The starting design is an 87-residue minibinder against a WYL domain-containing protein from Gammaproteobacteria.

Target: MRAIRECEAVQIIYQSMSDPEGSERTLTPHSLVHDGYRWHTRAWCHKRKEFRDFLLSRIIQAQNAGPDKERTNCDTAWNTYIKVILLAHPGLSPAQRSLIETDYAMVDREIHLECRQALLHYLLFQLNLTDAQSNQAPEALQLALKNKDEIYALLKR

Starting design: SEIEELAEIVAALRRGDRRVDRRAADFLRRPSPNAEVIPGPGILAVPLRSDPLARLIFDALAFPDDSSRETVLAEARAAFEESRRLR

Modelled complex:
Amino acid sequence: MRAIRECEAVQIIYQSMSDPEGSERTLTPHSLVHDGYRWHTRAWCHKRKEFRDFLLSRIIQAQNAGPDKERTNCDTAWNTYIKVILLAHPGLSPAQRSLIETDYAMVDREIHLECRQALLHYLLFQLNLTDAQSNQAPEALQLALKNKDEIYALLKR
Amino acid sequence: SEIEELAEIVAALRRGDRRVDRRAADFLRRPSPNAEVIPGPGILAVPLRSDPLARLIFDALAFPDDSSRETVLAEARAAFEESRRLR
Repeated sequence: MRAIRECEAVQIIYQSMSDPEGSERTLTPHSLVHDGYRWHTRAWCHKRKEFRDFLLSRIIQAQNAGPDKERTNCDTAWNTYIKVILLAHPGLSPAQRSLIETDYAMVDREIHLECRQALLHYLLFQLNLTDAQSNQAPEALQLALKNKDEIYALLKR
Repeated sequence: SEIEELAEIVAALRRGDRRVDRRAADFLRRPSPNAEVIPGPGILAVPLRSDPLARLIFDALAFPDDSSRETVLAEARAAFEESRRLR
């Protein structure tokens, strides 16, 4: 049983769309994430010297590589909480908006969520609120971001 | 028991049986001081350092093997014992 204060580095062979044969990486994972479909780990990537999400299904070999320092507090996007404000889509009729507001038990016609910046892309994808998903009828979308410009600016950074 | 459920999930993950992925995520979503769930879509985020159940599931996902049922049960029991001490 590992001590709860230790972080452990892992040497892996990682496959990607750009490198389907796989290449070596050394990671120090700090969190386990499930995006509703697939497992990711949020880890310090020693090669790139940055935090990244790695799909666990794309690891074809893994070996413990010894203790490493804790870096969770250094992961700025992980430690930055963003307010996500949802409302019934403004393209809906007043009666339709009332249905959506009831469905989500909205308060003052809104729902406020907090989300780590590092997880925003998963959240938006699941809510049908990415830019790529926006080309749908209001009845299919049902929701909209009140603070859309703020949220999208954070994703581009 | 929860120990037996966790052991079953871990054993299946180590065999590469991903049909239990939903069960594993649901297992970690139980009320816990360590687990963070974004309401609605069900995005789950759990710190590895302070959550022994998440560490065991991470290990099973990252390091597949053919561990015996006895070994997996012992690991699950230990993870639950550590989890209780941290509450």

The binder's strand pairs with the target's backbone at L32 and H34. Its second and third helices gather around target W39, while the loop before the strand reaches target R116, L123 and Q126. Every structure and binding effect here comes from computation, not experiment.

## Design 1

Q: Is A45->S + E82->V predicted to gain or lose affinity relative to the start?

A: Neither. On the binder's strand, serine rests against target W78 as alanine does, suggesting room for a small hydroxyl. Position 82, in the last helix, makes no lasting contact either way. The start remains the current lead.

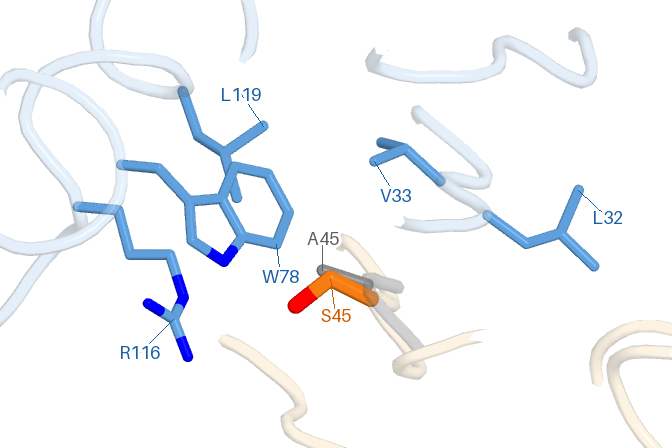
A45->S near target W78 and R116, with the old side chain gray, the new one orange and target residues blue. Each close-up shows one of several predicted models, with close polar atoms joined by dashes; the text goes by what most predictions agree on, which may be fewer bonds.

## Design 2

Q: Does D21->F + I57->L leave predicted affinity intact?

A: No, it drops. In the second helix, F21 keeps aspartate's contact with target W39 and adds a backbone hydrogen bond. However, position 57 stops grazing target L32 and W39, and binder L61 loses W39, so nearby packing may suffer.

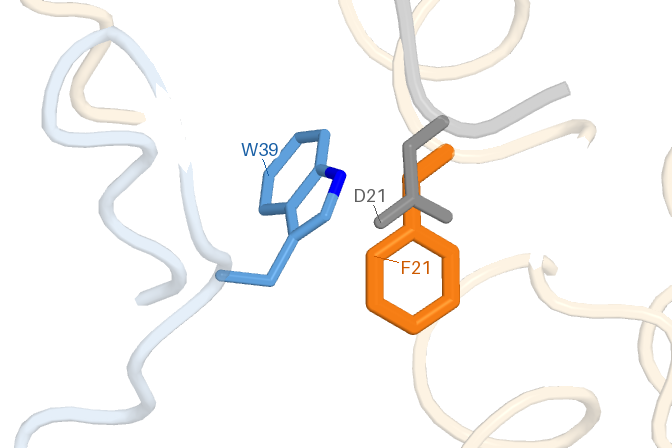
D21->F beside target W39.

## Design 3

Q: What does L48->F + F58->L do to target engagement?

A: Probably weakens it, though the modelled pose is too uncertain to read. In the current lead, loop residue L48 and helix residue F58 both cover target P29. Exchanging their shapes may spoil that hydrophobic fit.

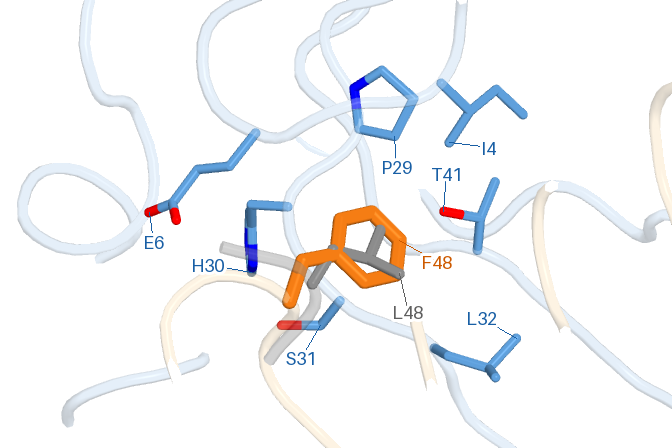
L48->F near target P29, H30 and S31.

## Design 4

Q: What is the expected affinity change for L61->R + E82->D?

A: A decrease. Leucine in the third helix spans target W39 and L56. Arginine hydrogen-bonds to the L56 backbone but gives up W39, plausibly a poor trade in a nonpolar spot. D82 only brushes target I4.

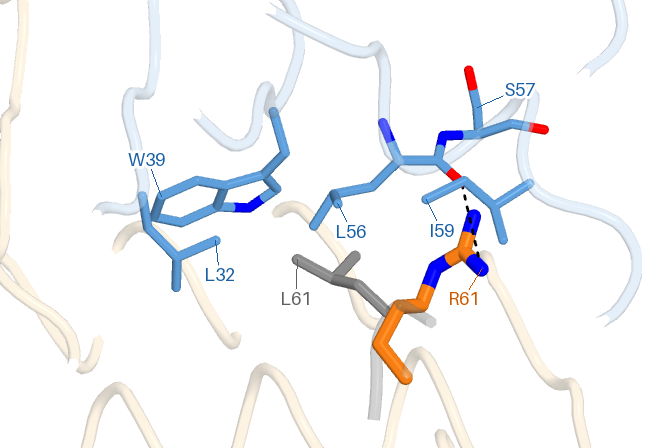
L61->R near target W39 and L56.

## Design 5

Q: If we make F63->Q + L86->V, do we lose predicted affinity?

A: Yes, it falls. The loop's phenylalanine lies across target V10, A62, Q63 and N64, and polar glutamine holds none of them. Position 86 stays clear of the target, so the missing ring is the likelier cause.

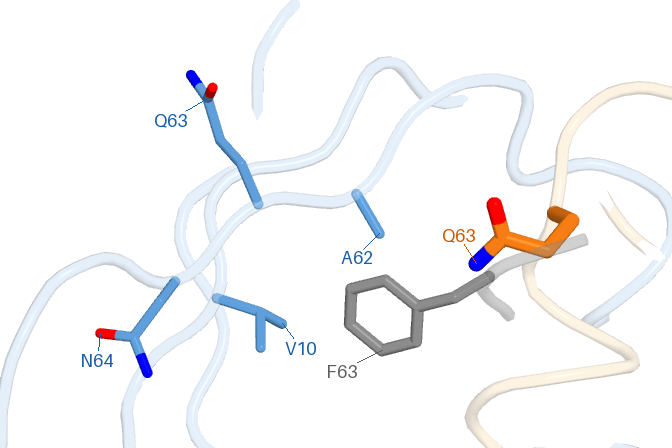
F63->Q near target V10, A62, Q63 and N64.

## Design 6

Q: By our best estimate, does I38->V + P41->T strengthen, weaken or preserve binding?

A: It strengthens it greatly, and this becomes the current lead. The contacts don't explain why: both loop positions now touch more lightly, V38 at target C115 and L123, and T41 around target Q126. Removing proline may let the loop settle differently, but neither substitution is tested alone.

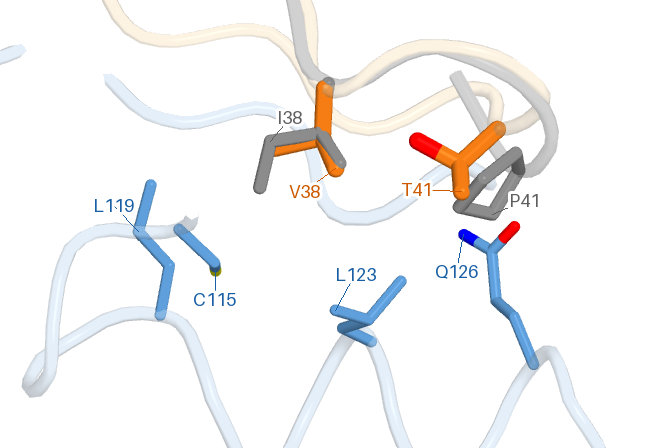
I38->V + P41->T near target C115, L123 and Q126.

## Design 7

Q: Is L44->V + A45->L predicted to gain or lose affinity against the current lead?

A: It loses a great deal. V44 keeps the strand's backbone bond to target H34 but no longer reaches W39. L45 extends beyond target W78 to R116, while binder E36 loses its packing there and its hydrogen bond to target Y81. The added bulk may displace that loop.

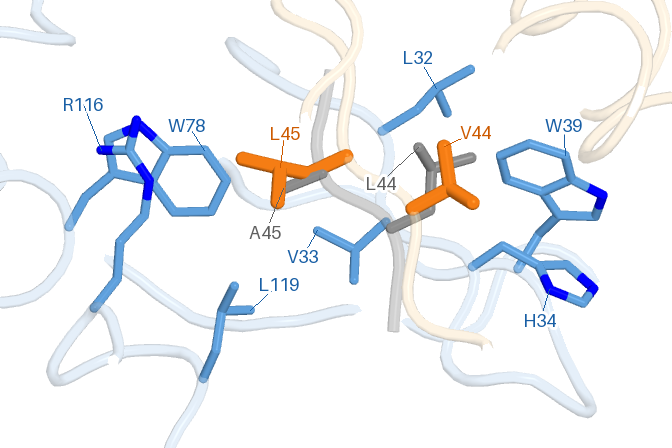
L44->V + A45->L near target H34, W39, W78 and R116.

## Design 8

Q: Does V38->I + A62->V leave predicted affinity intact?

A: It actually increases, giving a new current lead that retains T41. The restored isoleucine sits against target C115. In the third helix, valine reaches target L56, whereas alanine only skims target A62. Binder L48 also picks up target L32. Fuller hydrophobic packing is a reasonable explanation, though the credit cannot be divided.

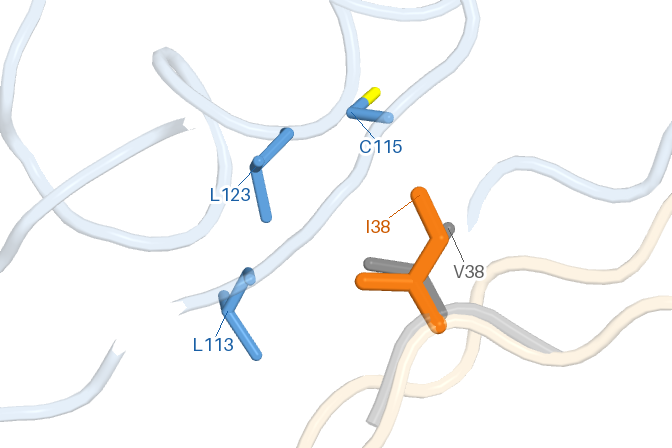
V38->I near target L113, C115 and L123.

## Design 9

Q: What should D21->N + L61->Y do to engagement?

A: Probably weaken it. N21 keeps its contact with target W39 and adds a backbone hydrogen bond. Y61 still touches target W39 and L56, but binder V62 loses L56, so the ring may crowd its neighbour. Binder R14 also nears the like-charged target R2.

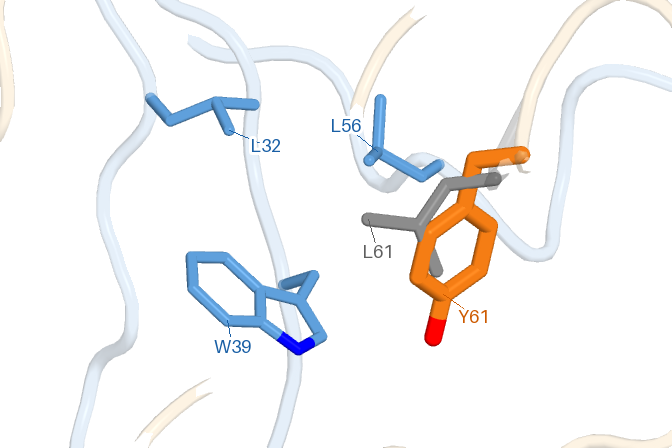
L61->Y near target W39 and L56.

## Design 10

Q: What affinity change is expected for N34->F + R49->S?

A: None to speak of, so the current lead stands. Loop position 34 stays off the target. Serine at 49 largely gives up arginine's contact with target E70, which therefore seems dispensable.

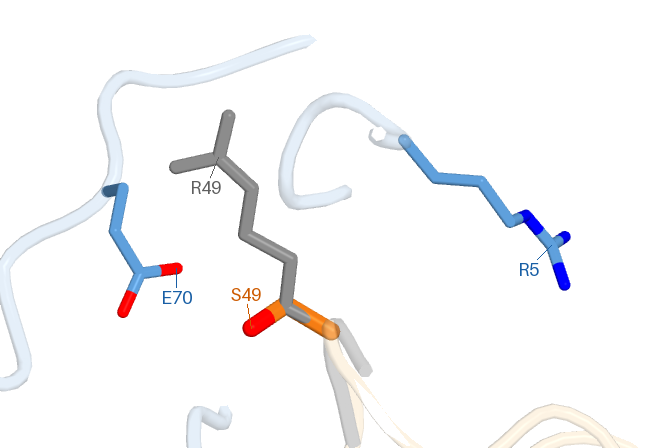
R49->S near target R5 and E70.

## Design 11

Q: If we make V37->S + A74->R, do we lose predicted affinity?

A: No, it is kept. Neither loop position 37 nor helix position 74 settles against the target, before or after. Binder L28 slips off target W39 without evident cost, and the current lead stays.

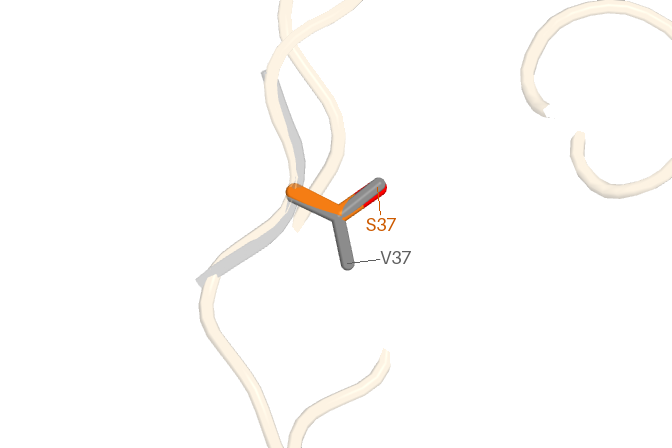
V37->S, with no target residue close enough to draw.

## Design 12

Q: Would we estimate that R18->Y + L61->T strengthens, weakens or preserves binding?

A: It weakens it sharply, by this estimate. In the second helix, tyrosine firms up arginine's faint contact with target S57. But the shorter, more polar T61 misses target W39, and binder V62 loses target L56, which probably outweighs that addition.

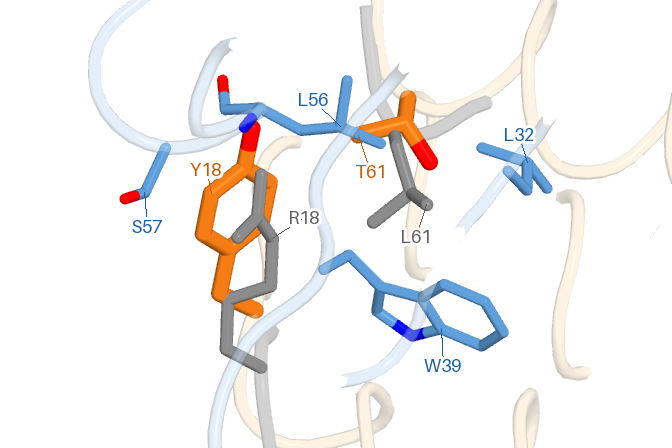
R18->Y + L61->T near target W39, L56 and S57.

## Design 13

Q: Is V46->A + L48->G predicted to gain or lose affinity?

A: It loses heavily. The backbone bonds to target L32 and H30 survive, but glycine abandons all of leucine's packing along target P29 to L32. Backbone pairing alone appears insufficient, and the smaller, more flexible residues may also loosen the strand.

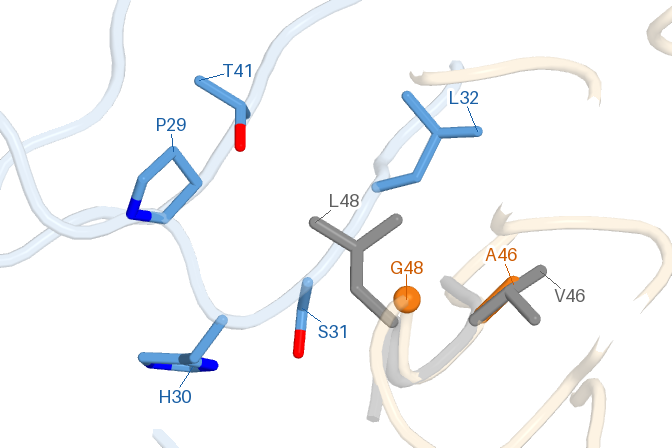
V46->A + L48->G near target P29, H30, S31 and L32.

## Design 14

Q: Does A45->L + R49->A leave predicted affinity intact?

A: No, it drops steeply. A49 still touches target E70. L45 spreads from target W78 to L119, while binder E36 loses target Y81 and binder I38 loses target C115. Since position 49 tolerates serine, bulk at 45 is the stronger suspect.

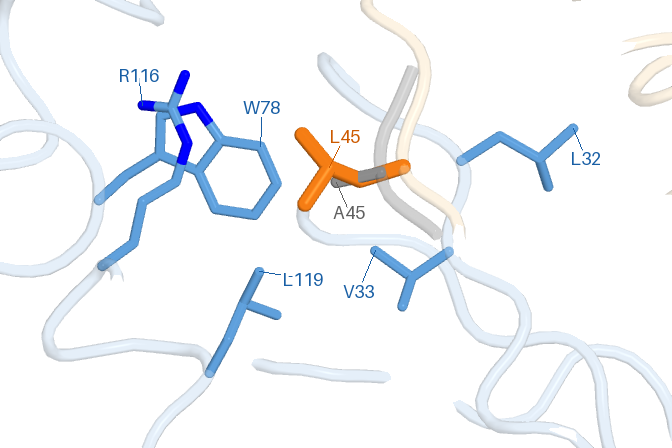
A45->L near target W78 and L119.

## Design 15

Q: What is the consequence of A54->Q + L61->I for engagement?

A: Probably much weaker engagement. In the third helix, Q54 loses alanine's light touch on target L32, and I61 keeps target L56 but misses W39. Isoleucine is as hydrophobic as leucine, so branching near the backbone may be the difficulty, although Q54 could contribute.

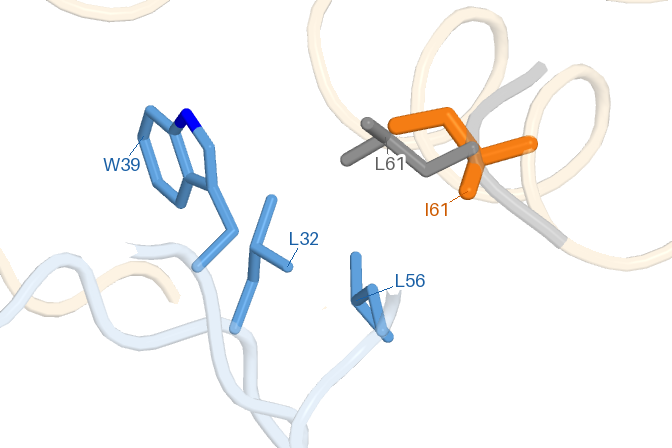
L61->I near target L32, W39 and L56.

## Design 16

Q: What is the expected affinity change for R18->E + A45->F?

A: A decrease. E18 drops a marginal contact with target S57. F45 adds target R116 and L119 to W78, yet binder E36 again loses target Y81, and binder I38 loses target C115. A large residue here seems to gain contacts at the loop's expense.

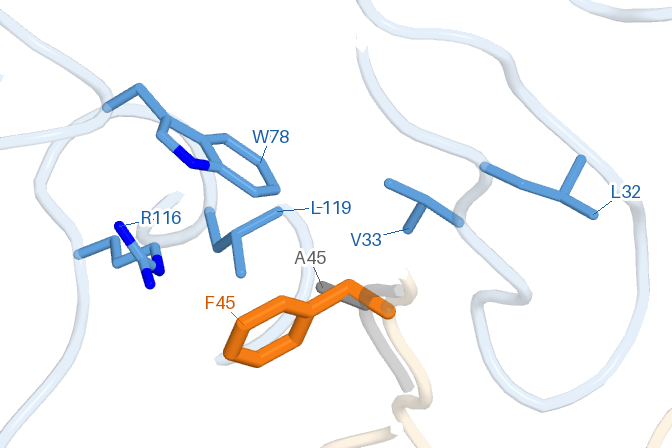
A45->F near target W78, R116 and L119.

## Design 17

Q: If we make G42->N + R49->D, do we lose predicted affinity?

A: No, it is about the same. Where the loop's glycine only skims the target, asparagine hydrogen-bonds to target Q126, while D49 puts negative charge beside target E70. These effects may cancel, or both may be minor. The current lead is unchanged.

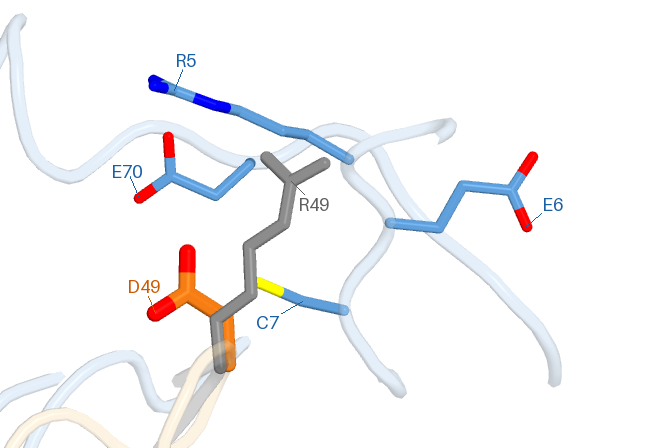
R49->D near target R5 and E70.

## What the target wants

The best overall is design 8, which differs from the start by P41->T + A62->V and is predicted to bind far better, with a confidently modelled interface.

Final design: SEIEELAEIVAALRRGDRRVDRRAADFLRRPSPNAEVIPGTGILAVPLRSDPLARLIFDALVFPDDSSRETVLAEARAAFEESRRLR

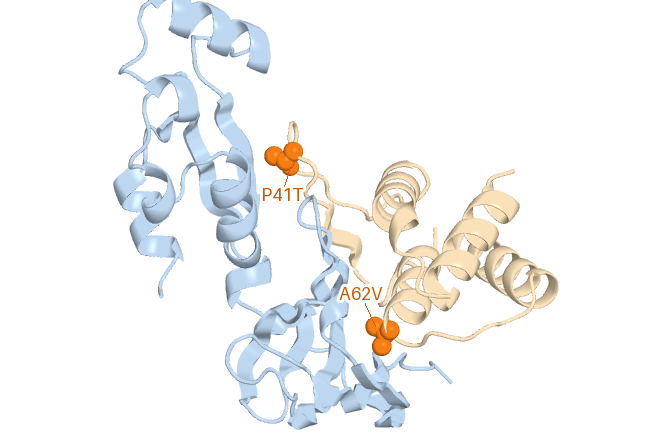
The final complex, with the target pale blue, the binder pale orange and side chains that differ from the start as orange spheres.

The predictions favor a binder strand paired with target L32 and H34, flanked by well-fitted hydrophobic side chains: L48 along target P29 to L32, F58 over target P29 and L56, L61 between target W39 and L56, V62 against target L56, and aromatic F63 over target V10. In the binder's loop, they favor T41 near target Q126, with I38 on target C115 and acidic E36 meeting target R116 and Y81. Binder positions 34, 37, 49 and 74 appear tolerant.

Because substitutions come in pairs, these preferences are inferences. Still, the predictions argue for keeping binder position 45 small, and against stripping the side chain from 48, making 63 polar, or replacing leucine at 61, even with isoleucine.